# Fitting a minibinder to a MarR family regulator

The surface covered by this binder was a broad, largely helical face of a MarR family transcriptional regulator from an Omnitrophica bacterium, where methionines and phenylalanines lay among polar and charged side chains. The binder was a 94-residue miniprotein with four helices.

Target sequence: MINKTNGPSRPSRKDFYFNAIKGRPSAEVFHGIFCVYSLLEKRMDEFFRPHNLTPVKFNALMLIKFMGQGEGISQNDLGYHMIVTPSNITRLVDRMTKDGYISRVPAAHDRRVNLIHITPAGEEIIRTVFFGFSEMIQQSVYLLERQEVEQLSGLLMKWFFKLEAVMEGSAATASKDSK

Starting binder sequence: DRRRRYRRIQRRFSRRLTKKAKKILKRFSKKGFGPFFSKPLPRVFFFSKKGYNPVLLFFLFAFALFDLYYFSKKSGKGGLTREELKEAQQELLD

Structure prediction before any mutation:
Amino acid sequence: MINKTNGPSRPSRKDFYFNAIKGRPSAEVFHGIFCVYSLLEKRMDEFFRPHNLTPVKFNALMLIKFMGQGEGISQNDLGYHMIVTPSNITRLVDRMTKDGYISRVPAAHDRRVNLIHITPAGEEIIRTVFFGFSEMIQQSVYLLERQEVEQLSGLLMKWFFKLEAVMEGSAATASKDSK
Amino acid sequence: DRRRRYRRIQRRFSRRLTKKAKKILKRFSKKGFGPFFSKPLPRVFFFSKKGYNPVLLFFLFAFALFDLYYFSKKSGKGGLTREELKEAQQELLD
Repeated sequence: MINKTNGPSRPSRKDFYFNAIKGRPSAEVFHGIFCVYSLLEKRMDEFFRPHNLTPVKFNALMLIKFMGQGEGISQNDLGYHMIVTPSNITRLVDRMTKDGYISRVPAAHDRRVNLIHITPAGEEIIRTVFFGFSEMIQQSVYLLERQEVEQLSGLLMKWFFKLEAVMEGSAATASKDSK
Repeated sequence: DRRRRYRRIQRRFSRRLTKKAKKILKRFSKKGFGPFFSKPLPRVFFFSKKGYNPVLLFFLFAFALFDLYYFSKKSGKGGLTREELKEAQQELLD
């Protein structure tokens, strides 16, 4: 008896999946974003590895640099402002302190609170990696044609605004001044 | 109250960063990139009332500089050099 699974070579898992959602634009958009992001995440991991960084460490370091100017930023506030909060923010901060990229100092107003500052070594590693990282991301985006990038950017910005409005409600922002 | 304080810090930082980025972009606009400069940046990245992630805002401006670099090579007007782009990004970081 011929096994019906022994027909022509099977399509790859990617081919089968994309064929299953073909012509269903909401499914194509939703799943397409995750697929593209997964590949970009792998490229980011590969970029940061020789620099003894991870995307999470770099994101945290940039937040500390920009939000910790002056008085510094607390560990809780760092976690609050990260888009994807690590499962153990304390361990992340401890590792970055050990790396020499950040330091902790007691707050002037409450010495029981430690505020996180970027160090000169942290500033230097940002300067070392930022151009190459930006270039890698730009090269990844411009695998698309210029017109395609412009169209996608417009749609992503429109979509972002609509999701943000849904999540926040609009009543608190009515008729506010432009200043 | 810590959230209110950090939102003030976010707004102040976002305004300073935006002002610096506009100054840098205007400088390169004088080098013949006027059409690119004349398009307004998306308001979502400048609207400080919403408490946007400042890292995202910084990357917006850094990528705007790369867009200027990329398109300058296609315009044929003696484009922005890679070194000028790197220096502009370092200035934005400072």

All structures and outcomes here were computed, so every statement about binding is a prediction and none is a measurement. Each mutant was built on the best design so far and compared with it, beginning with the starting binder.

## 1. Mutant R3W, N53Y, L93D

Owing to R3W, N53Y and L93D, the complex was predicted to weaken greatly. Binder L93, in helix 4, had rested against target K65, I126 and F130, and loop residue N53 had hydrogen-bonded to the backbone of target H81. R3, in helix 1, had only grazed the target. The mutant could not be placed reliably, so its contacts were unknown. A charge in the greasy site around L93 was a plausible cost, though any of the mutations could have contributed.

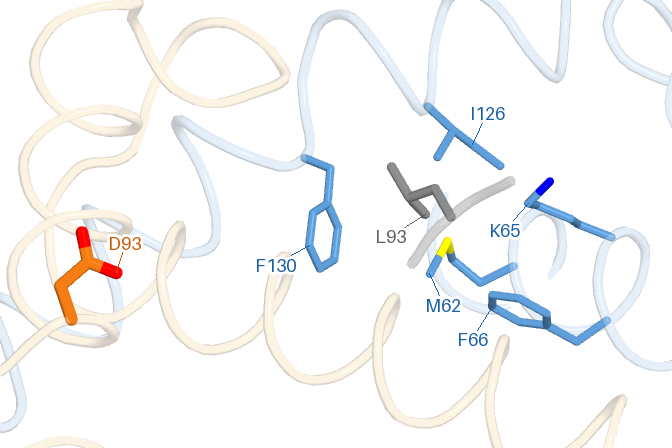
L93D laid onto the earlier design's pose near target K65, I126 and F130, with the old side chain gray, the new one orange and target residues blue. The close-ups each come from a single predicted structure, whose polar contacts are dashed; the text follows the consensus of the predictions, so the two can differ.

## 2. Mutant Y6K, R82N

Y6K and R82N seemed, in the model, to diminish affinity. Binder Y6, in helix 1, had packed against target M67, I73 and D77, while R82, in helix 4, had lain on target F131 and formed a salt bridge with E135. No dependable pose emerged. Lysine lacks tyrosine's flat ring, and asparagine is too short and neutral to replace arginine, so either loss might have mattered.

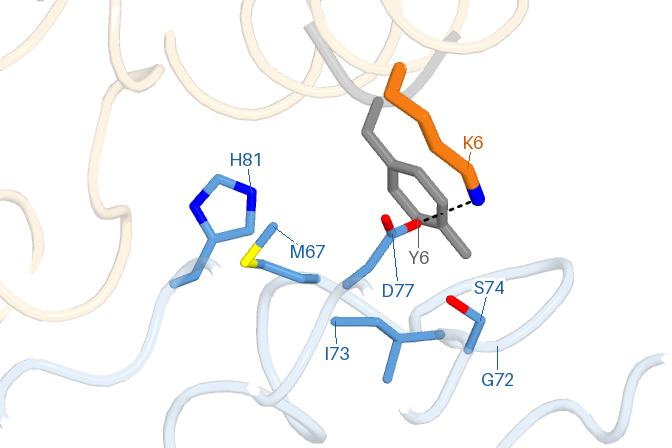
Y6K beside target M67, I73 and D77.

## 3. Mutant N53K, L93N

Once N53K and L93N were made, the predicted interaction was severely undermined. The binder's position became uncertain, leaving the fate of its hydrogen bond to target H81 unknown. Even an uncharged polar residue at binder position 93 probably suited target I126 and F130 poorly. However, both polar replacements of L93 had come with a mutation of N53, so the effects could not be separated.

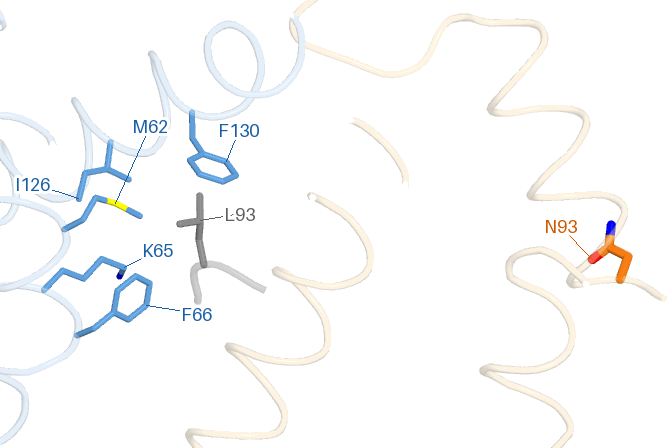
L93N laid onto the earlier design's pose near target K65, I126 and F130.

## 4. Mutant F45L, L85F, L93F

If F45L, L85F and L93F were tested together, the mutant was expected to come out behind the starting design. Binder F45, in helix 2, had touched target M157, and L85, in helix 4, had touched target F131. Again the pose was unresolved. All the replacements were hydrophobic, which suggested that shape mattered too: a rigid ring may not fit where a branched leucine did.

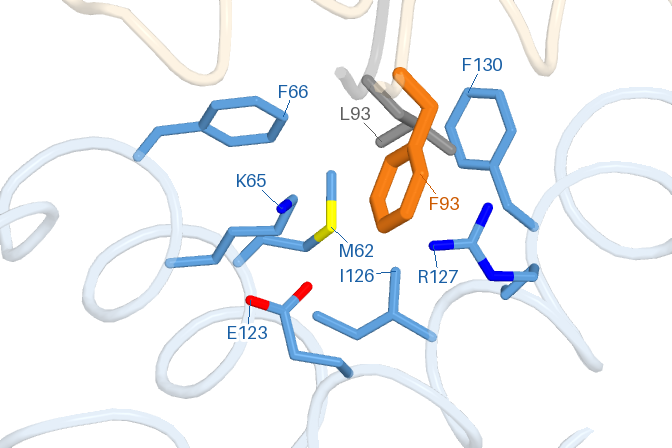
L93F among target K65, I126, R127 and F130.

## 5. Mutant F13L, F63L

The F13L and F63L mutant's predicted engagement with the target remained steady. In helix 1, L13 only brushed target F66, where the ring had packed. In helix 3, L63 held on to target S134 and I137 but lost Q138, while binder Y70 gained a hydrogen bond to target E135. Neither ring appeared essential, but the starting design was kept.

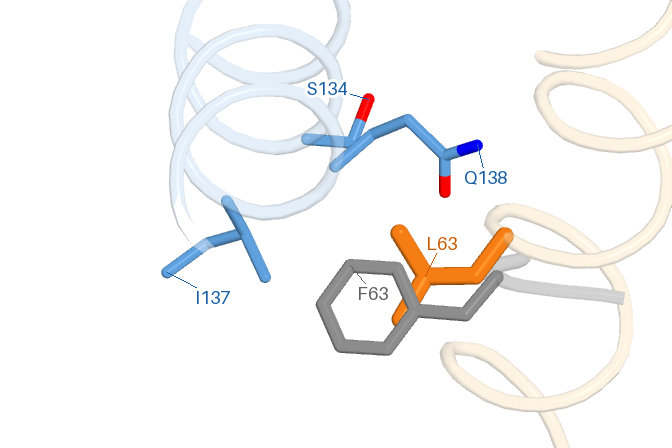
F63L beside target S134, I137 and Q138.

## 6. Mutant R7Y, R16Y, R43V

Against the target, the R7Y, R16Y and R43V form was predicted to perform on a par with the starting design. In helix 1, position 7 made no lasting contact either way, and Y16 gave up the arginine's hydrogen bond to target Q69. In helix 2, V43 found target M157 and binder F47 found target F160, but V44 left target F161. Gains and losses may have cancelled, and the mutations were not retained.

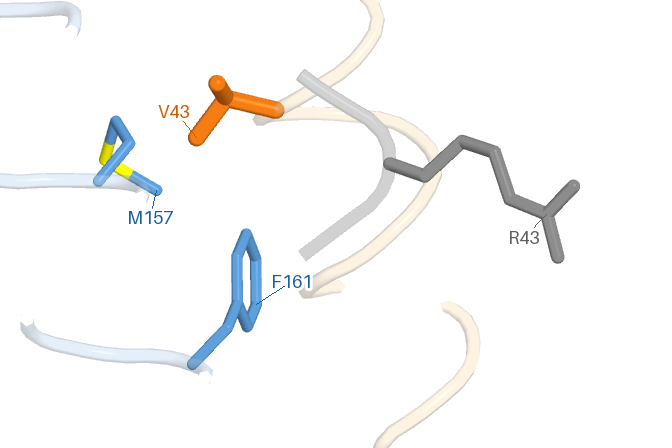
R43V near target M157 and F161.

## 7. Mutant F59L, F71Y

With F59L and F71Y, both in helix 3, the modelled complex stayed about as strong as before. Binder L59 still packed against target F130 and F133, though it no longer reached target F58. Y71 lost the phenylalanine's contact with target R146. A smaller hydrophobic residue apparently sufficed at position 59, but with no gain the starting design remained the best so far.

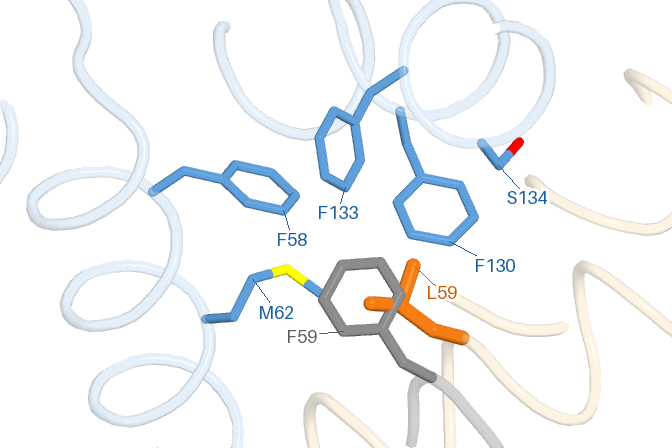
F59L near target F58, F130 and F133.

## 8. Mutant R3M, D67L

R3M and D67L appeared to reduce predicted affinity. Binder D67, in helix 3, had hydrogen-bonded to target Y142, which a leucine side chain cannot do, whereas R3 had made little contact. Leucine may have been a poor match for that polar neighborhood, but without a trustworthy pose the cause stayed open.

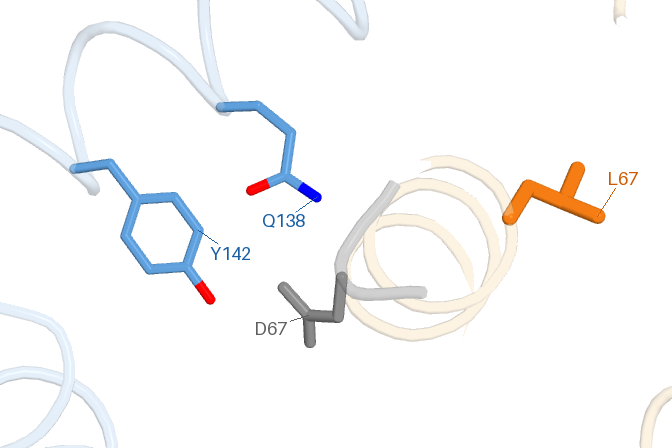
D67L laid onto the earlier design's pose near target Q138 and Y142.

## 9. Mutant Y70R, L80F

Once Y70R and L80F were introduced, the computed interaction was greatly strengthened. In helix 3, R70 kept the tyrosine's packing against target Y142 and added a hydrogen bond to Q138, which binder F63 stopped touching. Arginine can lie along a ring while donating hydrogen bonds from its tip, a good match for this pair. Loop position 80 had no stable target contact before or after. That made Y70R the likelier contributor, although it was not tested alone. Both mutations were carried forward.

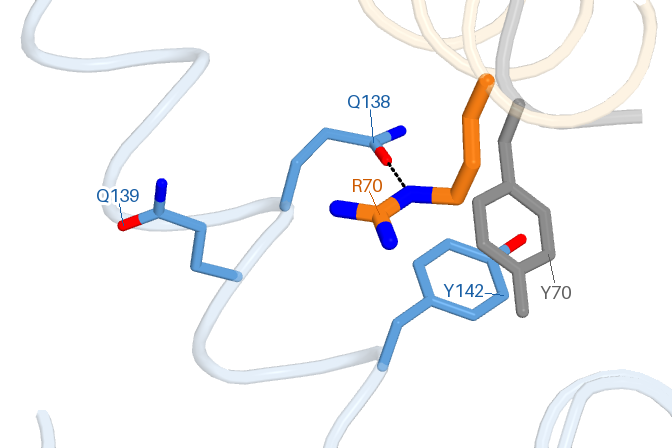
Y70R beside target Q138, Q139 and Y142.

## 10. Mutant Y6F, V55Y

If Y6F and V55Y were tested, the pair was expected to fall far behind the best design so far. In that design, binder Y6 hydrogen-bonded to target D77. F6 packed against target M67, D77 and H81 but had no hydroxyl to make the bond. In helix 3, Y55 kept the valine's contacts with target M62 and L63, lost F66, reached I83 and hydrogen-bonded to N59. The missing hydroxyl or the added bulk could have been responsible, and this mutant could not distinguish them.

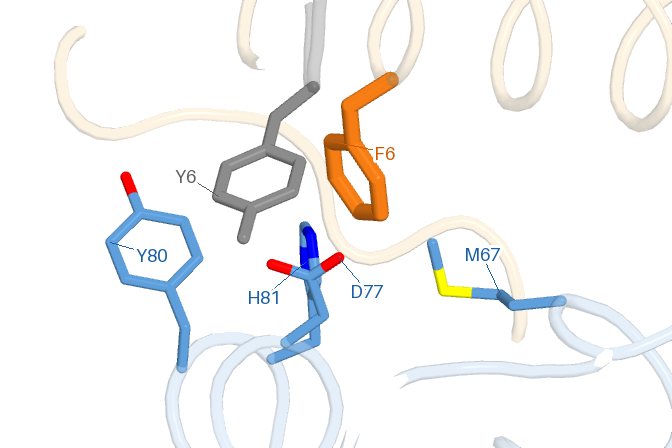
Y6F near target M67, D77 and H81.

## 11. Mutant F66K, D94W

The F66K and D94W mutant's predicted engagement faded sharply. Binder F66, in helix 3, had spread across target F131, S134, E135 and Q138. Lysine lost F131 and formed no salt bridge with E135 in return. At the binder's C-terminus, W94 packed against target E123 and R127. Removing an aromatic partner from target F131 was a reasonable explanation, though D94W could have shared the blame.

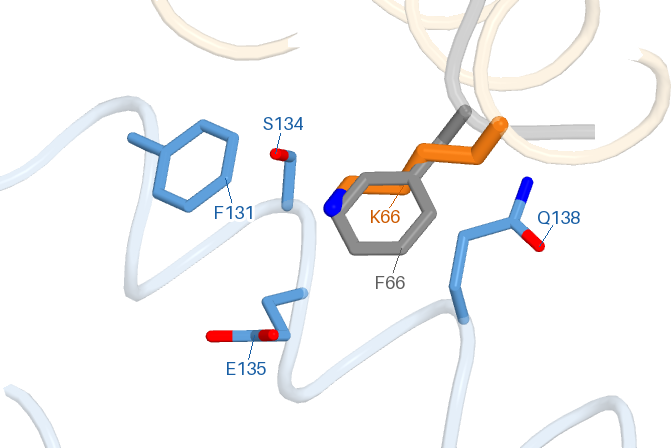
F66K beside target F131, S134, E135 and Q138.

## 12. Mutant P54Y, F71E

Against the target, the P54Y and F71E form was computed to perform worse than the best design so far. Near the start of helix 3, Y54 packed on target M67 just as proline had, so its extra size added no partner. E71 lost the ring's contacts with target Y142 and R146 without pairing with that arginine. Because F71Y had been tolerated despite losing R146, the new charge or the loss of proline's rigidity may have mattered more.

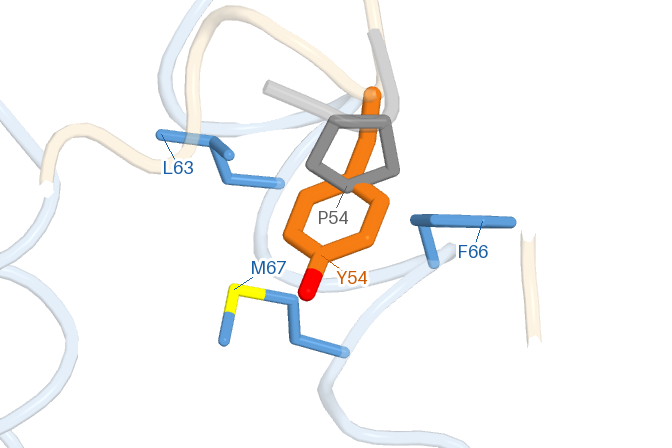
P54Y near target L63, F66 and M67.

## 13. Mutant V55Y, S75T

Owing to V55Y and S75T, the complex was predicted to strengthen. Binder Y55 packed against target M62, L63 and M67 and hydrogen-bonded to N59, pairing a hydrophobic ring with a polar tip. Binder Y6 gained a hydrogen bond to the backbone of target M67, and I9 reached target E71. Position 75, in helix 3, stayed clear of the target. Both mutations were kept.

V55Y had also been part of mutant 10, so the comparison pointed to Y6F as the likely liability there. A useful mutation can be masked by its companion.

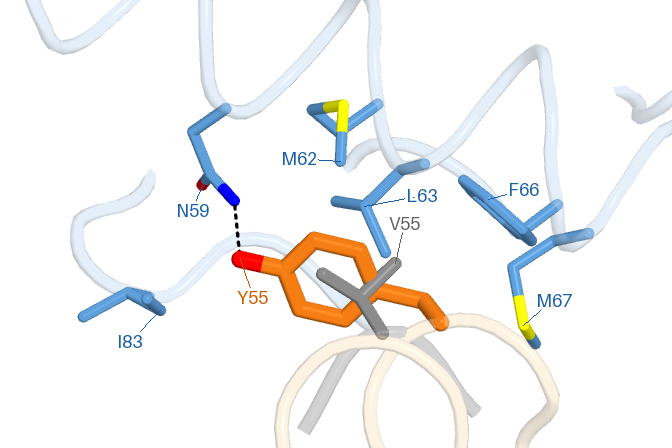
V55Y among target N59, M62, L63 and M67.

## 14. Mutant F58L, F66L

F58L and F66L seemed to diminish modelled affinity substantially. In helix 3, binder L58 kept target F66 and F130 but lost M62, while binder L66 kept target F131 but lost E135. The pose shifted, and helix 1 gave up its recently gained contacts. Leucine probably filled these sites less well than phenylalanine. Since L66 still touched target F131, contact alone was perhaps not enough, although F58L could also have caused the drop.

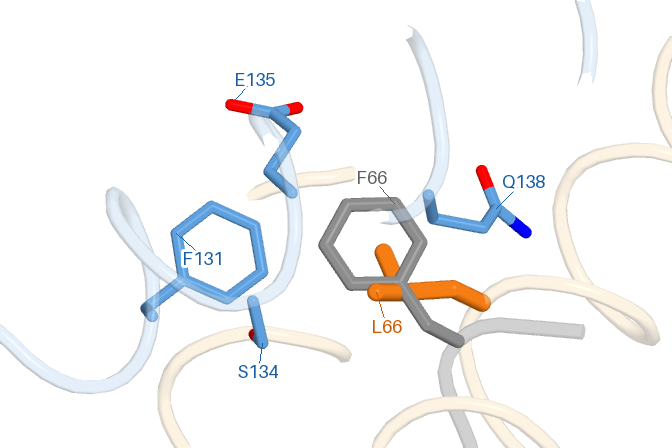
F66L beside target F131, S134, E135 and Q138.

## 15. Mutant R2Q, R5A, L85M

Once R2Q, R5A and L85M were made, the predicted interaction was heavily undermined. In helix 1, R5 had packed against target E71 and formed a salt bridge with it, and alanine did neither. Position 2 made only glancing contact either way. M85 scarcely reached target F131, on which leucine had rested. Less positive charge beside an acidic target loop and looser packing in helix 4 were both credible causes.

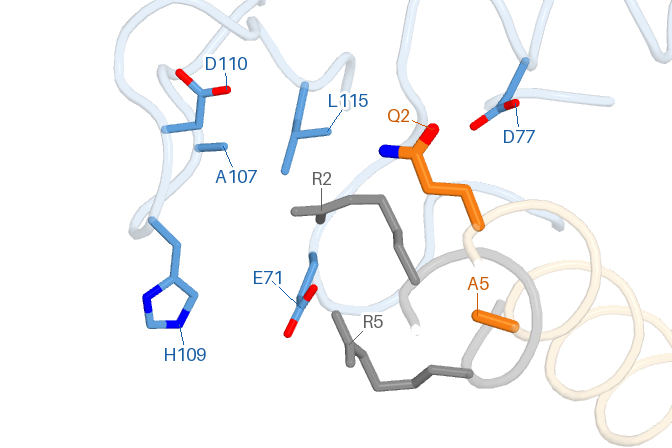
R2Q and R5A near target E71, D77, A107 and L115.

## 16. Mutant P42E, F66W, K74E

If P42E, F66W and K74E were tested, the mutant was expected to come out ahead of the best design so far. Binder W66 covered the same target residues as phenylalanine and added a hydrogen bond to S134, as an indole NH can. In helix 3, K74 had made no lasting contact, but E74 formed a salt bridge with target R146. In helix 2, E42 gave up proline's contact with target M157, and binder D67 lost its hydrogen bonds to target Q138 and Y142. The new interactions presumably outweighed these losses, though no mutation was isolated. All three were kept.

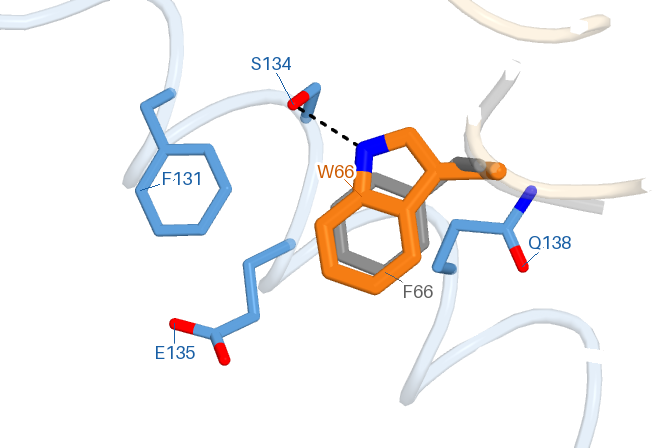
F66W beside target F131, S134, E135 and Q138.

## What the target wants from a binder

Mutant 16 was the best design overall and was predicted to bind far better than the start. It carried P42E, V55Y, F66W, Y70R, K74E, S75T and L80F.

Final binder sequence: DRRRRYRRIQRRFSRRLTKKAKKILKRFSKKGFGPFFSKPLERVFFFSKKGYNPYLLFFLFAFALWDLYRFSKETGKGGFTREELKEAQQELLD

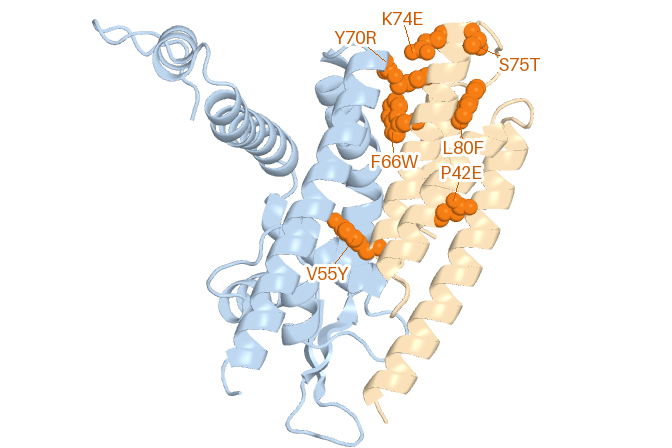
The whole final complex, with the target pale blue, the binder pale orange and side chains that differ from the start as orange spheres.

The predictions favored an aromatic helix 3 at the heart of the interface: tyrosine at binder position 55 for target N59 and M62, phenylalanine at 58 for target M62 and F130, and a large ring at 66, preferably tryptophan, for target F131 and S134. Leucine was tolerated at 59 and 63. In helix 4, they favored keeping leucine at 85 against target F131 and at 93 against I126 and F130.

Around this core, they favored matched polar groups: binder R5 with target E71, the Y6 hydroxyl near target M67 and D77, R70 along target Y142, E74 with target R146, and R82 with target E135.

They argued against polar or bulkier residues at binder position 93, lysine or leucine at 66, removing the hydroxyl at 6, and stripping positive charge from the start of helix 1. Because the mutations came in groups, each of these preferences remains an inference.